Q: The target is a TRAM domain-containing protein from Halobacteriales: MTTEDTIEGKVVKIISSKEIVINKGEDDGIEEDMEFIVFEIGDVIEDPDTGEALGNVEHVKARVKPKHIQNEITIMRSAEITTKKTGIYGITNAGETKKVTKSIADRPEDEVDDKVKEGDLVRQKL

The starting minibinder is: SMTPEERIEYEAKMVVEQFKESDDPEDLKFYIEMSANEIFKQLKKGFPDATAEDVRAYLEEAFLKFTDDKELAGKAADAAVAKIEKLKANQ

Predicted structure:
């Protein structure tokens, strides 16, 4: 009962390669300065000696932060930066840096699907 | 938490920011419609008898708090009201 500081939710919609919607909002404590991870539960981790189930692999797919907070949902944007925000490019206006965000939803080309999909889990990053 | 008026004002701010960030009409439409859906919920709580004309005027003024671009405010108000009217007609 005393762990209410950690917000957990799910991806309910993919808007674009950079933006998703989660089913948590201001009513759940979401604030603009928070960060979240998007992840999927994978295989059980077992002790190789005893066979005891120790937990599950968590496949982290993205780091995201709130862009638009409504009461019950939040639009999240990728928190990963593929280019320097205040650096050589990405600046398009005097006195304002252009946001440069990493794609978090795309078709995977290799082994593990690292792209965010509907139903993926979301957890507040401390 | 926010009053209906405060939440509508916050949604208006977000719509204005989307107009400044996005050139893609489909993305912009999605964001405006998402905000309009929330605005409709708040209007039912605070202004249940408002006409479409009253709502448009109210929203346009709310948008003008966050931009001096009157054309943008008008376009945003038209789009938001169009969605709200569709939500009302959900029969």
């Amino acid at each position: 009962m005393t762990t209410e500081d950690t917000i957990e939710g799910k991806v309910v919609k993919i808007i674009s390669s950079k933006e998703i919607v989660i089913n948590k909002g201001e009513d759940d404590g979401i604030e603009e300065d928070m960060e979240f991870i998007v992840f999927e539960i994978g295989d059980v981790i077992e002790d190789p000696d005893t066979g005891e189930a120790l937990g599950n692999v968590e496949h982290v797919k993205a780091r995201v932060k709130p862009k638009h907070i409504q009461n019950e949902i939040t639009i999240m944007r990728s928190a990963e930066i593929t280019t320097k925000k205040t650096g050589i490019y990405g600046i398009t206006n005097a006195g304002e840096t252009k946001k440069v965000t990493k794609s978090i939803a795309d078709r995977p080309e290799d082994e593990v699907d690292d792209k965010v999909k509907e139903g993926d889990l979301v957890r507040q990053k401390l | 938490s926010m009053t209906p008026e405060e939440r509508i004002e916050y949604e208006a701010k977000m719509v204005v920011e989307q107009f400044k960030e996005s050139d893609d009409p489909e993305d912009l439409k999605f964001y405006i419609e998402m905000s309009a859906n929330e605005i409709f919920k708040q209007l039912k709580k605070g202004f249940p008898d408002a006409t479409a004309e009253d709502v448009r005027a109210y929203l346009e003024e709310a948008f003008l708090k966050f931009t001096d671009d009157k054309e943008l405010a008008g376009k945003a108000a038209d789009a938001a009201v169009a969605k709200i009217e569709k939500l009302k007609a959900n029969q």

A: All structures and outcomes here are computed predictions, not measurements.

Q: Does the p.Gln18Tyr mutant lose predicted affinity for the target?

A: No, it gains affinity. In binder helix 1, Gln18 only grazes target Lys67. Tyrosine rests against Lys67 and His68 and hydrogen-bonds to His68, while binder Met14 also reaches Lys67. The ring probably fills underused space. This mutant becomes the template, the best design so far, on which the next is built.

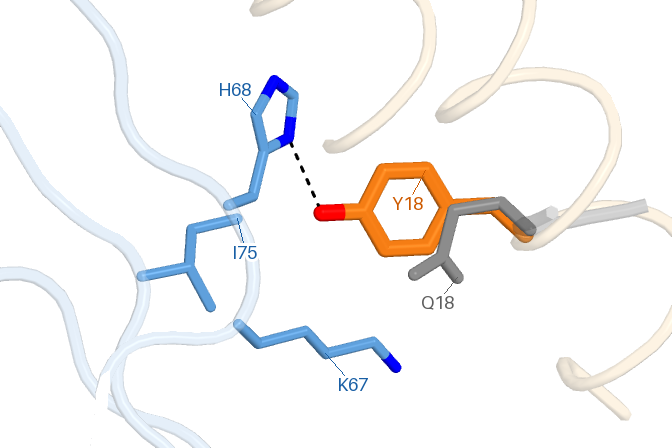
The p.Gln18Tyr substitution, old side chain gray and new orange, with target Lys67, His68 and Ile75 in blue. The close-ups each come from a single predicted structure, whose polar contacts are dashed; only those that persist from model to model count as bonds in the text.

Q: Do p.Met14Phe and p.Glu38Asn together weaken or strengthen the modelled grip?

A: They weaken it greatly. Met14 in helix 1 lies against target Lys67 and His68, and Glu38 in helix 2 meets target Gln70 and hydrogen-bonds to Asn71. The mutant has no reliable pose. A rigid ring may crowd, or asparagine may fall short.

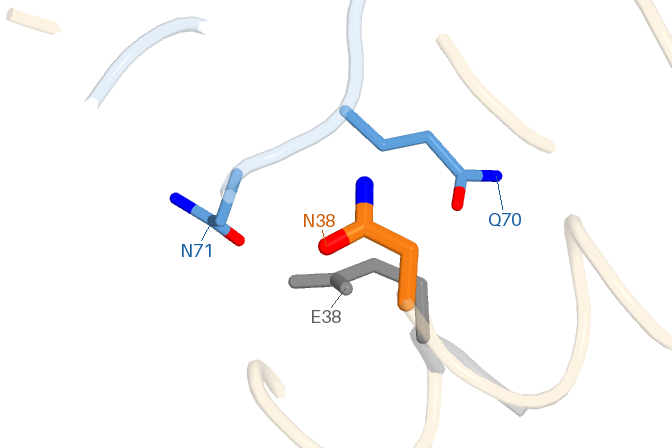
The p.Glu38Asn substitution with target Gln70 and Asn71.

Q: Is the binder predicted to be worse than the template after p.Glu21Asp and p.Tyr31Val?

A: Yes, it binds worse in the model, and its placement is uncertain. Glu21 in helix 1 forms a salt bridge with target Lys67. Tyr31 in helix 2 covers target Ile15 and Ile75 and hydrogen-bonds to Glu19. Both replacements are shorter and valine has no hydroxyl, so either could be responsible.

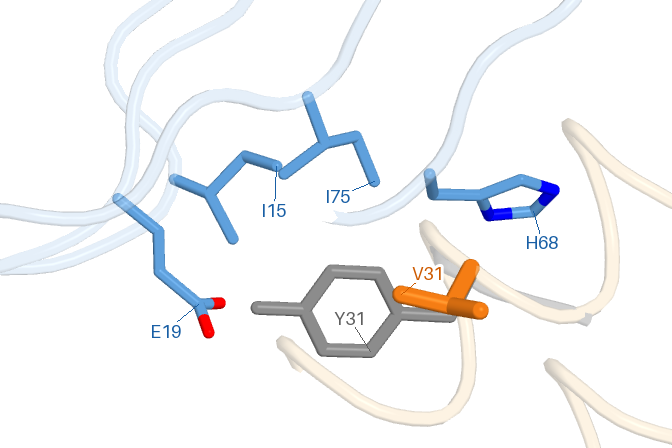
The p.Tyr31Val substitution with target Ile15, Glu19, His68 and Ile75.

Q: Does p.Ser35Ala raise, lower or preserve computed binding?

A: It raises it, and this mutant becomes the template. Both side chains only brush target His68 and Gln70 from helix 2, so contacts do not explain the gain. Alanine's preference for helices may help.

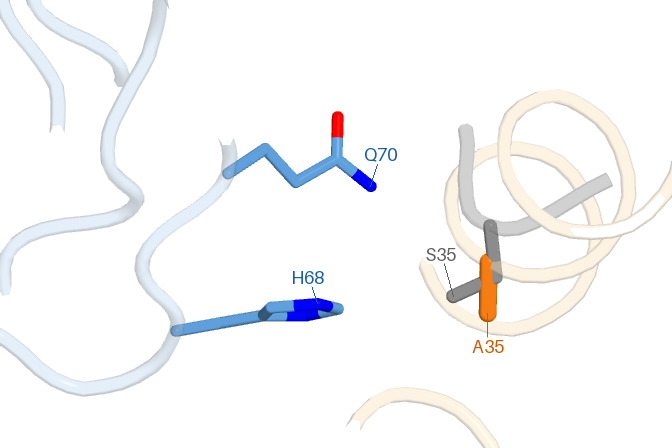
The p.Ser35Ala substitution with target His68 and Gln70.

Q: Does p.Arg7Asn cost predicted affinity?

A: Yes, a great deal. From helix 1, Arg7 forms a salt bridge with target Glu26 and hydrogen-bonds to Asn71 and the Ile69 backbone. Short, neutral asparagine probably cannot span these partners, and no dependable pose emerges.

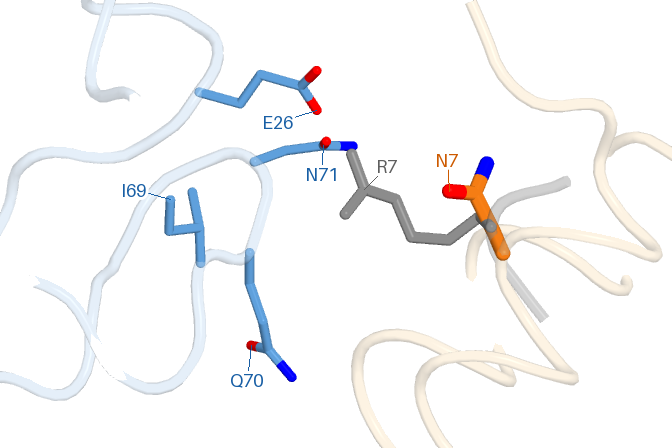
The p.Arg7Asn substitution with target Glu26, Ile69, Gln70 and Asn71.

Q: Do p.Glu21Asp and p.Glu38Arg loosen or tighten the expected grip?

A: They loosen it sharply, leaving the docking unresolved. In this template, Glu21 pairs with target Lys67 and Arg77, and Glu38 leans on Gln70. Shortening one acid or reversing the other's charge could each do harm.

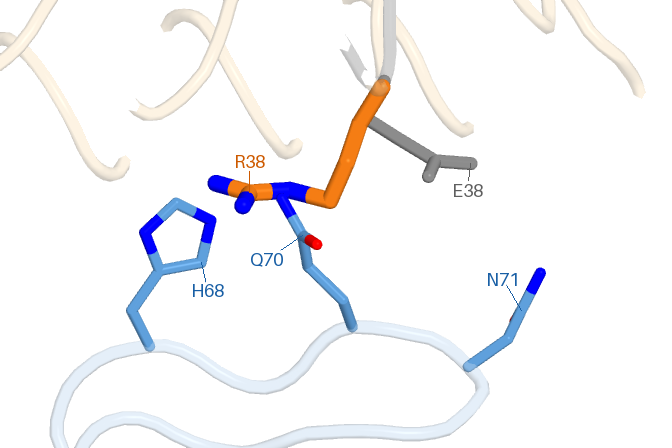
The p.Glu38Arg substitution, overlaid on the template's pose, with target His68, Gln70 and Asn71.

Q: With p.Met14Arg and p.Ala35Val, is predicted binding worse than the template's?

A: Yes, far worse, with no trustworthy pose. Arginine puts a positive charge where Met14 meets target Lys67 and His68. Branched valine suits helices less than alanine and may crowd target His68 and Gln70. Their effects cannot be separated.

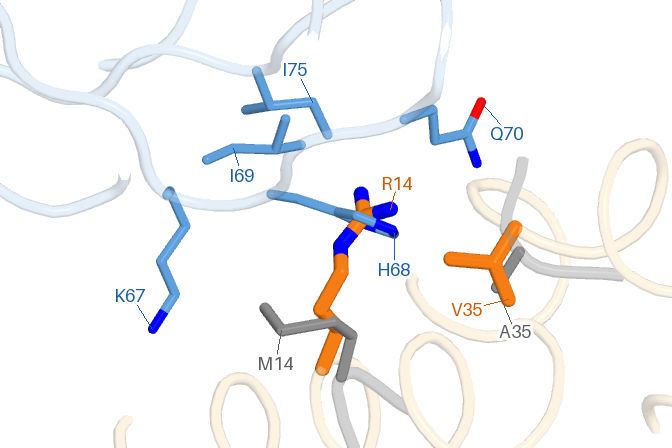
The p.Met14Arg and p.Ala35Val substitutions, overlaid on the template's pose, with target Lys67, His68, Ile69, Gln70 and Ile75.

Q: Is modelled binding raised, lowered or preserved by p.Ala80Val?

A: It is roughly preserved. Neither residue makes lasting contact with the target from this spot in helix 4. The template keeps alanine.

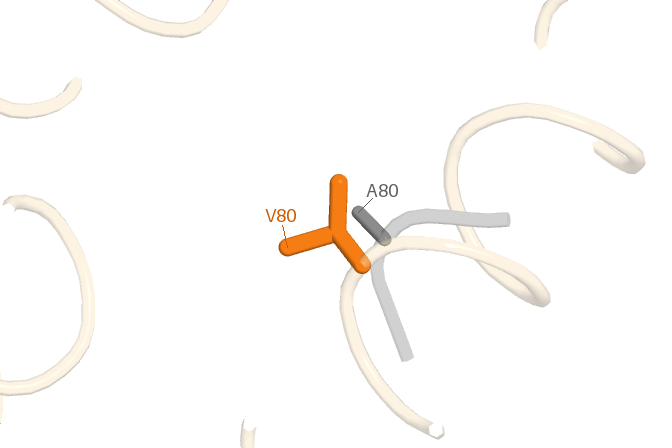
The p.Ala80Val substitution, with no target residue close enough to draw.

Q: Does the p.Lys13Glu mutant lose computed affinity?

A: Yes, affinity is lost. Neither side chain at this helix 1 position steadily touches the target, so contacts offer no explanation. Repulsion from nearby target Glu32 is one possibility.

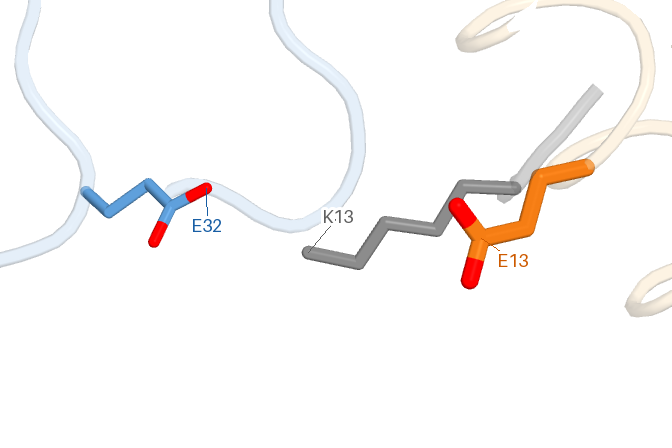
The p.Lys13Glu substitution with target Glu32.

Q: Does p.Met34Arg weaken or strengthen the predicted hold?

A: It weakens it severely. Met34 in helix 2 nestles among target His68, Gln70, Ile73 and Ile75, and has a backbone hydrogen bond with Gln70. The mutant finds no convincing pose, plausibly because burying a charge beside isoleucines is costly.

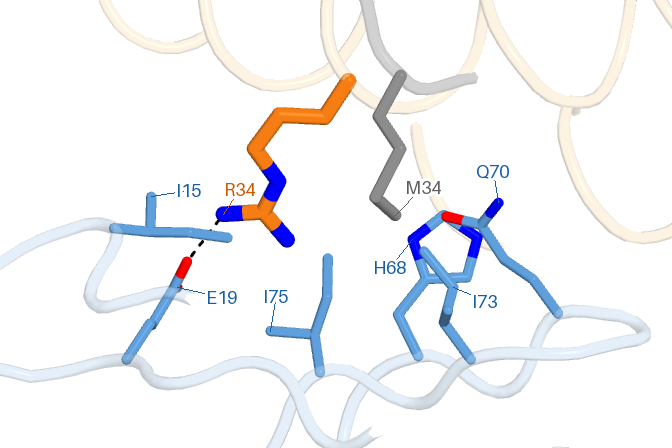
The p.Met34Arg substitution with target Ile15, Glu19, His68, Gln70, Ile73 and Ile75.

Q: Is p.Arg7Tyr expected to bind worse than the template?

A: Yes, much worse, and its position on the target is unclear. Tyrosine is long and can hydrogen-bond but, like asparagine, cannot replace the salt bridge to target Glu26. This suggests that arginine's charge and multiple hydrogen-bond donors matter.

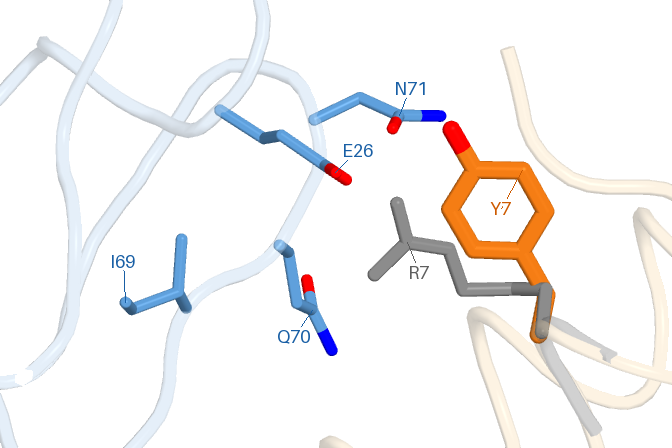
The p.Arg7Tyr substitution, overlaid on the template's pose, with target Glu26, Ile69, Gln70 and Asn71.

Q: Do p.Glu21Asp and p.Glu38Tyr raise, lower or preserve predicted binding?

A: They lower it greatly, with no settled pose. Aspartate may fall short of target Lys67 and Arg77, and tyrosine may fit poorly against Gln70. Every mutant with Asp21 so far fares worse, but each carries another substitution, so its role remains unproven.

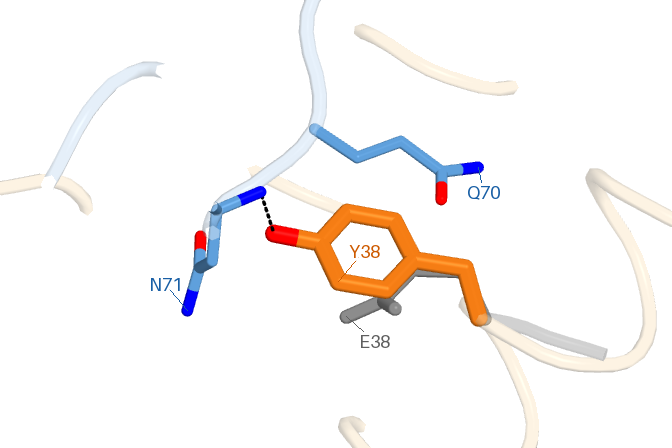
The p.Glu38Tyr substitution with target Gln70 and Asn71.

Q: Is modelled affinity lost with p.Tyr18Asp and p.Ala35Phe?

A: Yes, by a wide margin, and the complex cannot be placed reliably. Aspartate removes the ring that rests on and hydrogen-bonds to target His68. Phenylalanine adds bulk beside target His68 and Gln70, where there may be little room.

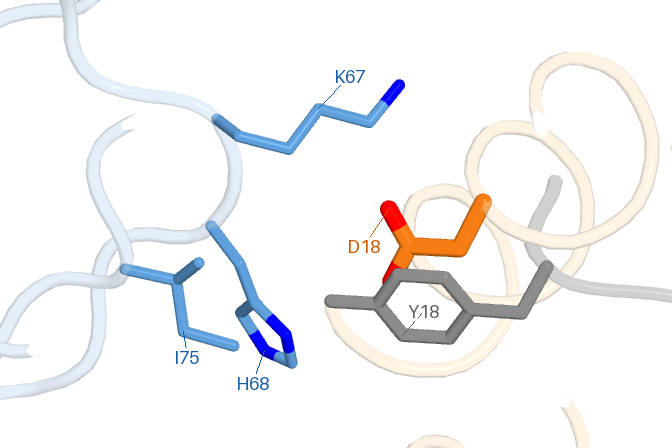
The p.Tyr18Asp substitution, overlaid on the template's pose, with target Lys67, His68 and Ile75.

Q: Does p.Met34Gln loosen or tighten the computed grip?

A: It loosens it drastically, again without a credible pose. Glutamine is neutral and close to methionine in size, so polarity, rather than charge alone, seems the problem against target Ile73 and Ile75.

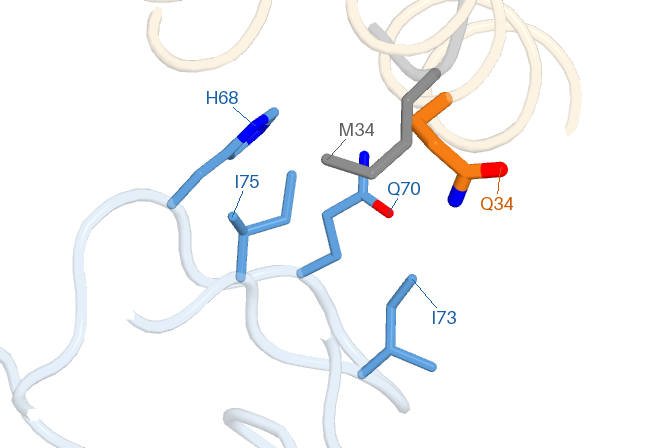
The p.Met34Gln substitution with target His68, Gln70, Ile73 and Ile75.

Q: After p.Tyr10Met, is the binder predicted to be worse than the template?

A: Yes, far worse. Tyr10 in helix 1 lies against target His68 and Ile69 and hydrogen-bonds to the Ile69 backbone, whereas methionine merely skims His68. Binder Tyr18 and Met34 also lose His68, suggesting that the ring steadies the surrounding interface. A new salt bridge from binder Lys41 to target Glu72 does not compensate.

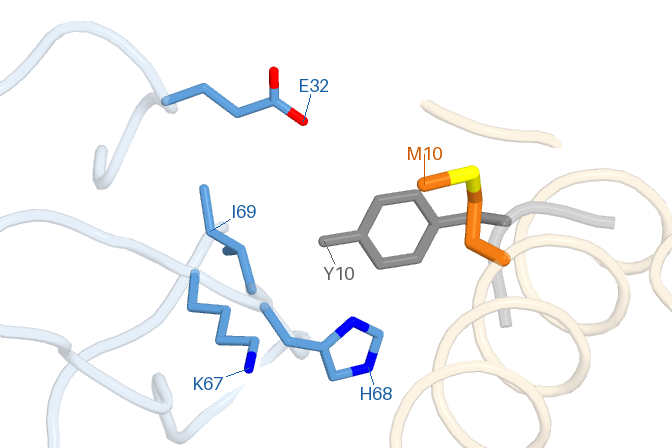
The p.Tyr10Met substitution with target Glu32, Lys67, His68 and Ile69.

Q: Do p.Asp27Leu and p.Met34Phe raise, lower or preserve expected binding?

A: They raise it greatly, giving a new template. In helix 2, Asp27 has no lasting target contact, while leucine lightly touches Ile15. Phe34 keeps methionine's contacts and adds target Val21. Binder Tyr31 gains a hydrogen bond to Lys67 but leaves Ile15, binder Lys41 pairs with Glu72, and binder Tyr10 loses its bond to Ile69. Fuller hydrophobic packing is a plausible cause, though neither substitution can be credited alone.

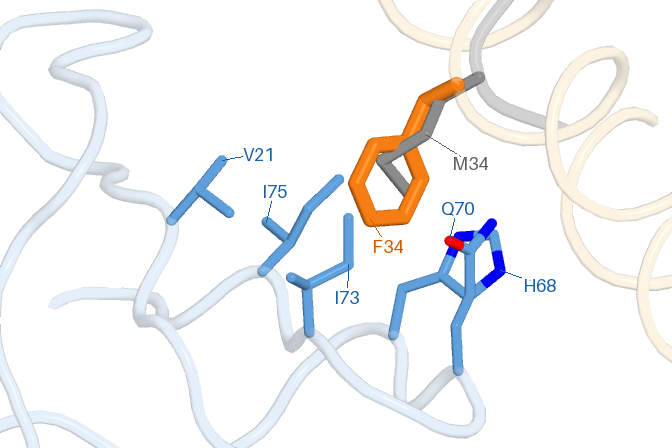
The p.Met34Phe substitution with target Val21, His68, Gln70, Ile73 and Ile75.

Q: Does the p.Gln42Leu mutant lose predicted affinity?

A: No, affinity is about the same. Gln42 in helix 2 grazes target Asn71, and leucine makes no steady contact. Binder Glu11 gains contact with His68 and binder Glu38 bonds to the Asn71 backbone, while binder Tyr31 loses its Lys67 bond. These shifts may offset one another. The template keeps glutamine.

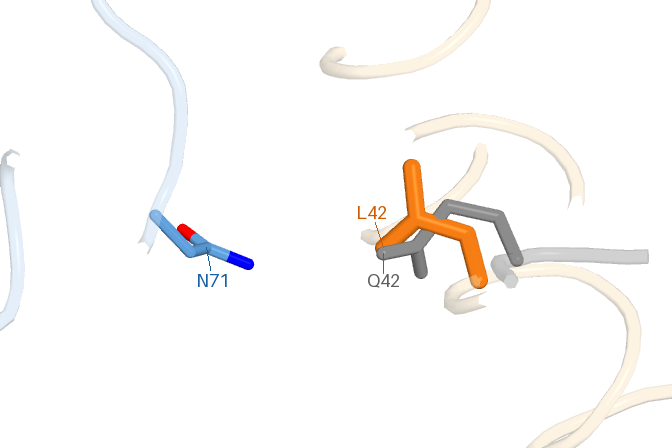
The p.Gln42Leu substitution with target Asn71.

Q: Which design is best overall?

A: The one carrying p.Gln18Tyr, p.Asp27Leu, p.Met34Phe and p.Ser35Ala, which has a confidently modelled interface and is predicted to bind far better than the start: SMTPEERIEYEAKMVVEYFKESDDPELLKFYIEFAANEIFKQLKKGFPDATAEDVRAYLEEAFLKFTDDKELAGKAADAAVAKIEKLKANQ

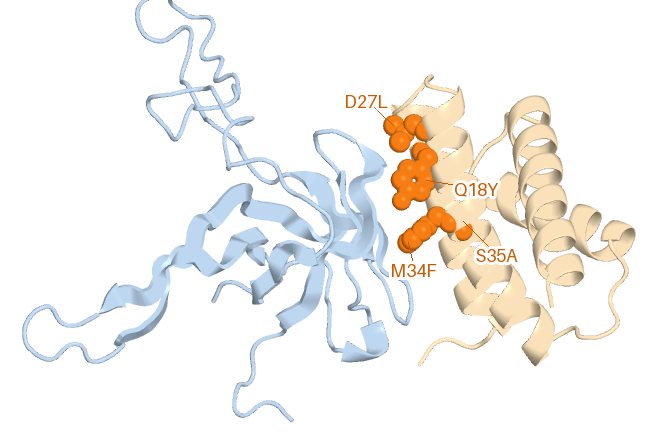
The final complex, target pale blue and binder pale orange, with side chains that differ from the start as orange spheres.

Q: What does this target want from a binder?

A: The predictions favor a large hydrophobic residue at binder position 34, facing target Val21, His68, Ile73 and Ile75, with the best design pairing Phe34 with Leu27. They also favor Arg7 for target Glu26 and Asn71, tyrosines at 10 and 18 near target His68, and small alanine at 35.

The best design retains Glu11 against target His68 and Gln70, Met14 on His68, Glu21 by Lys67, Phe30 on Lys13 and Ile15, Tyr31 by Glu19 and Ile75, Glu38 by Gln70 and Asn71, and Lys41 by Glu72. None of these is tested alone.

The predictions argue against polar or charged residues at binder position 34, losing Arg7 or the Tyr10 ring, and glutamate at 13. Bulk at 35 and a shorter acid at 21 also look unfavorable, though that evidence comes only from paired substitutions.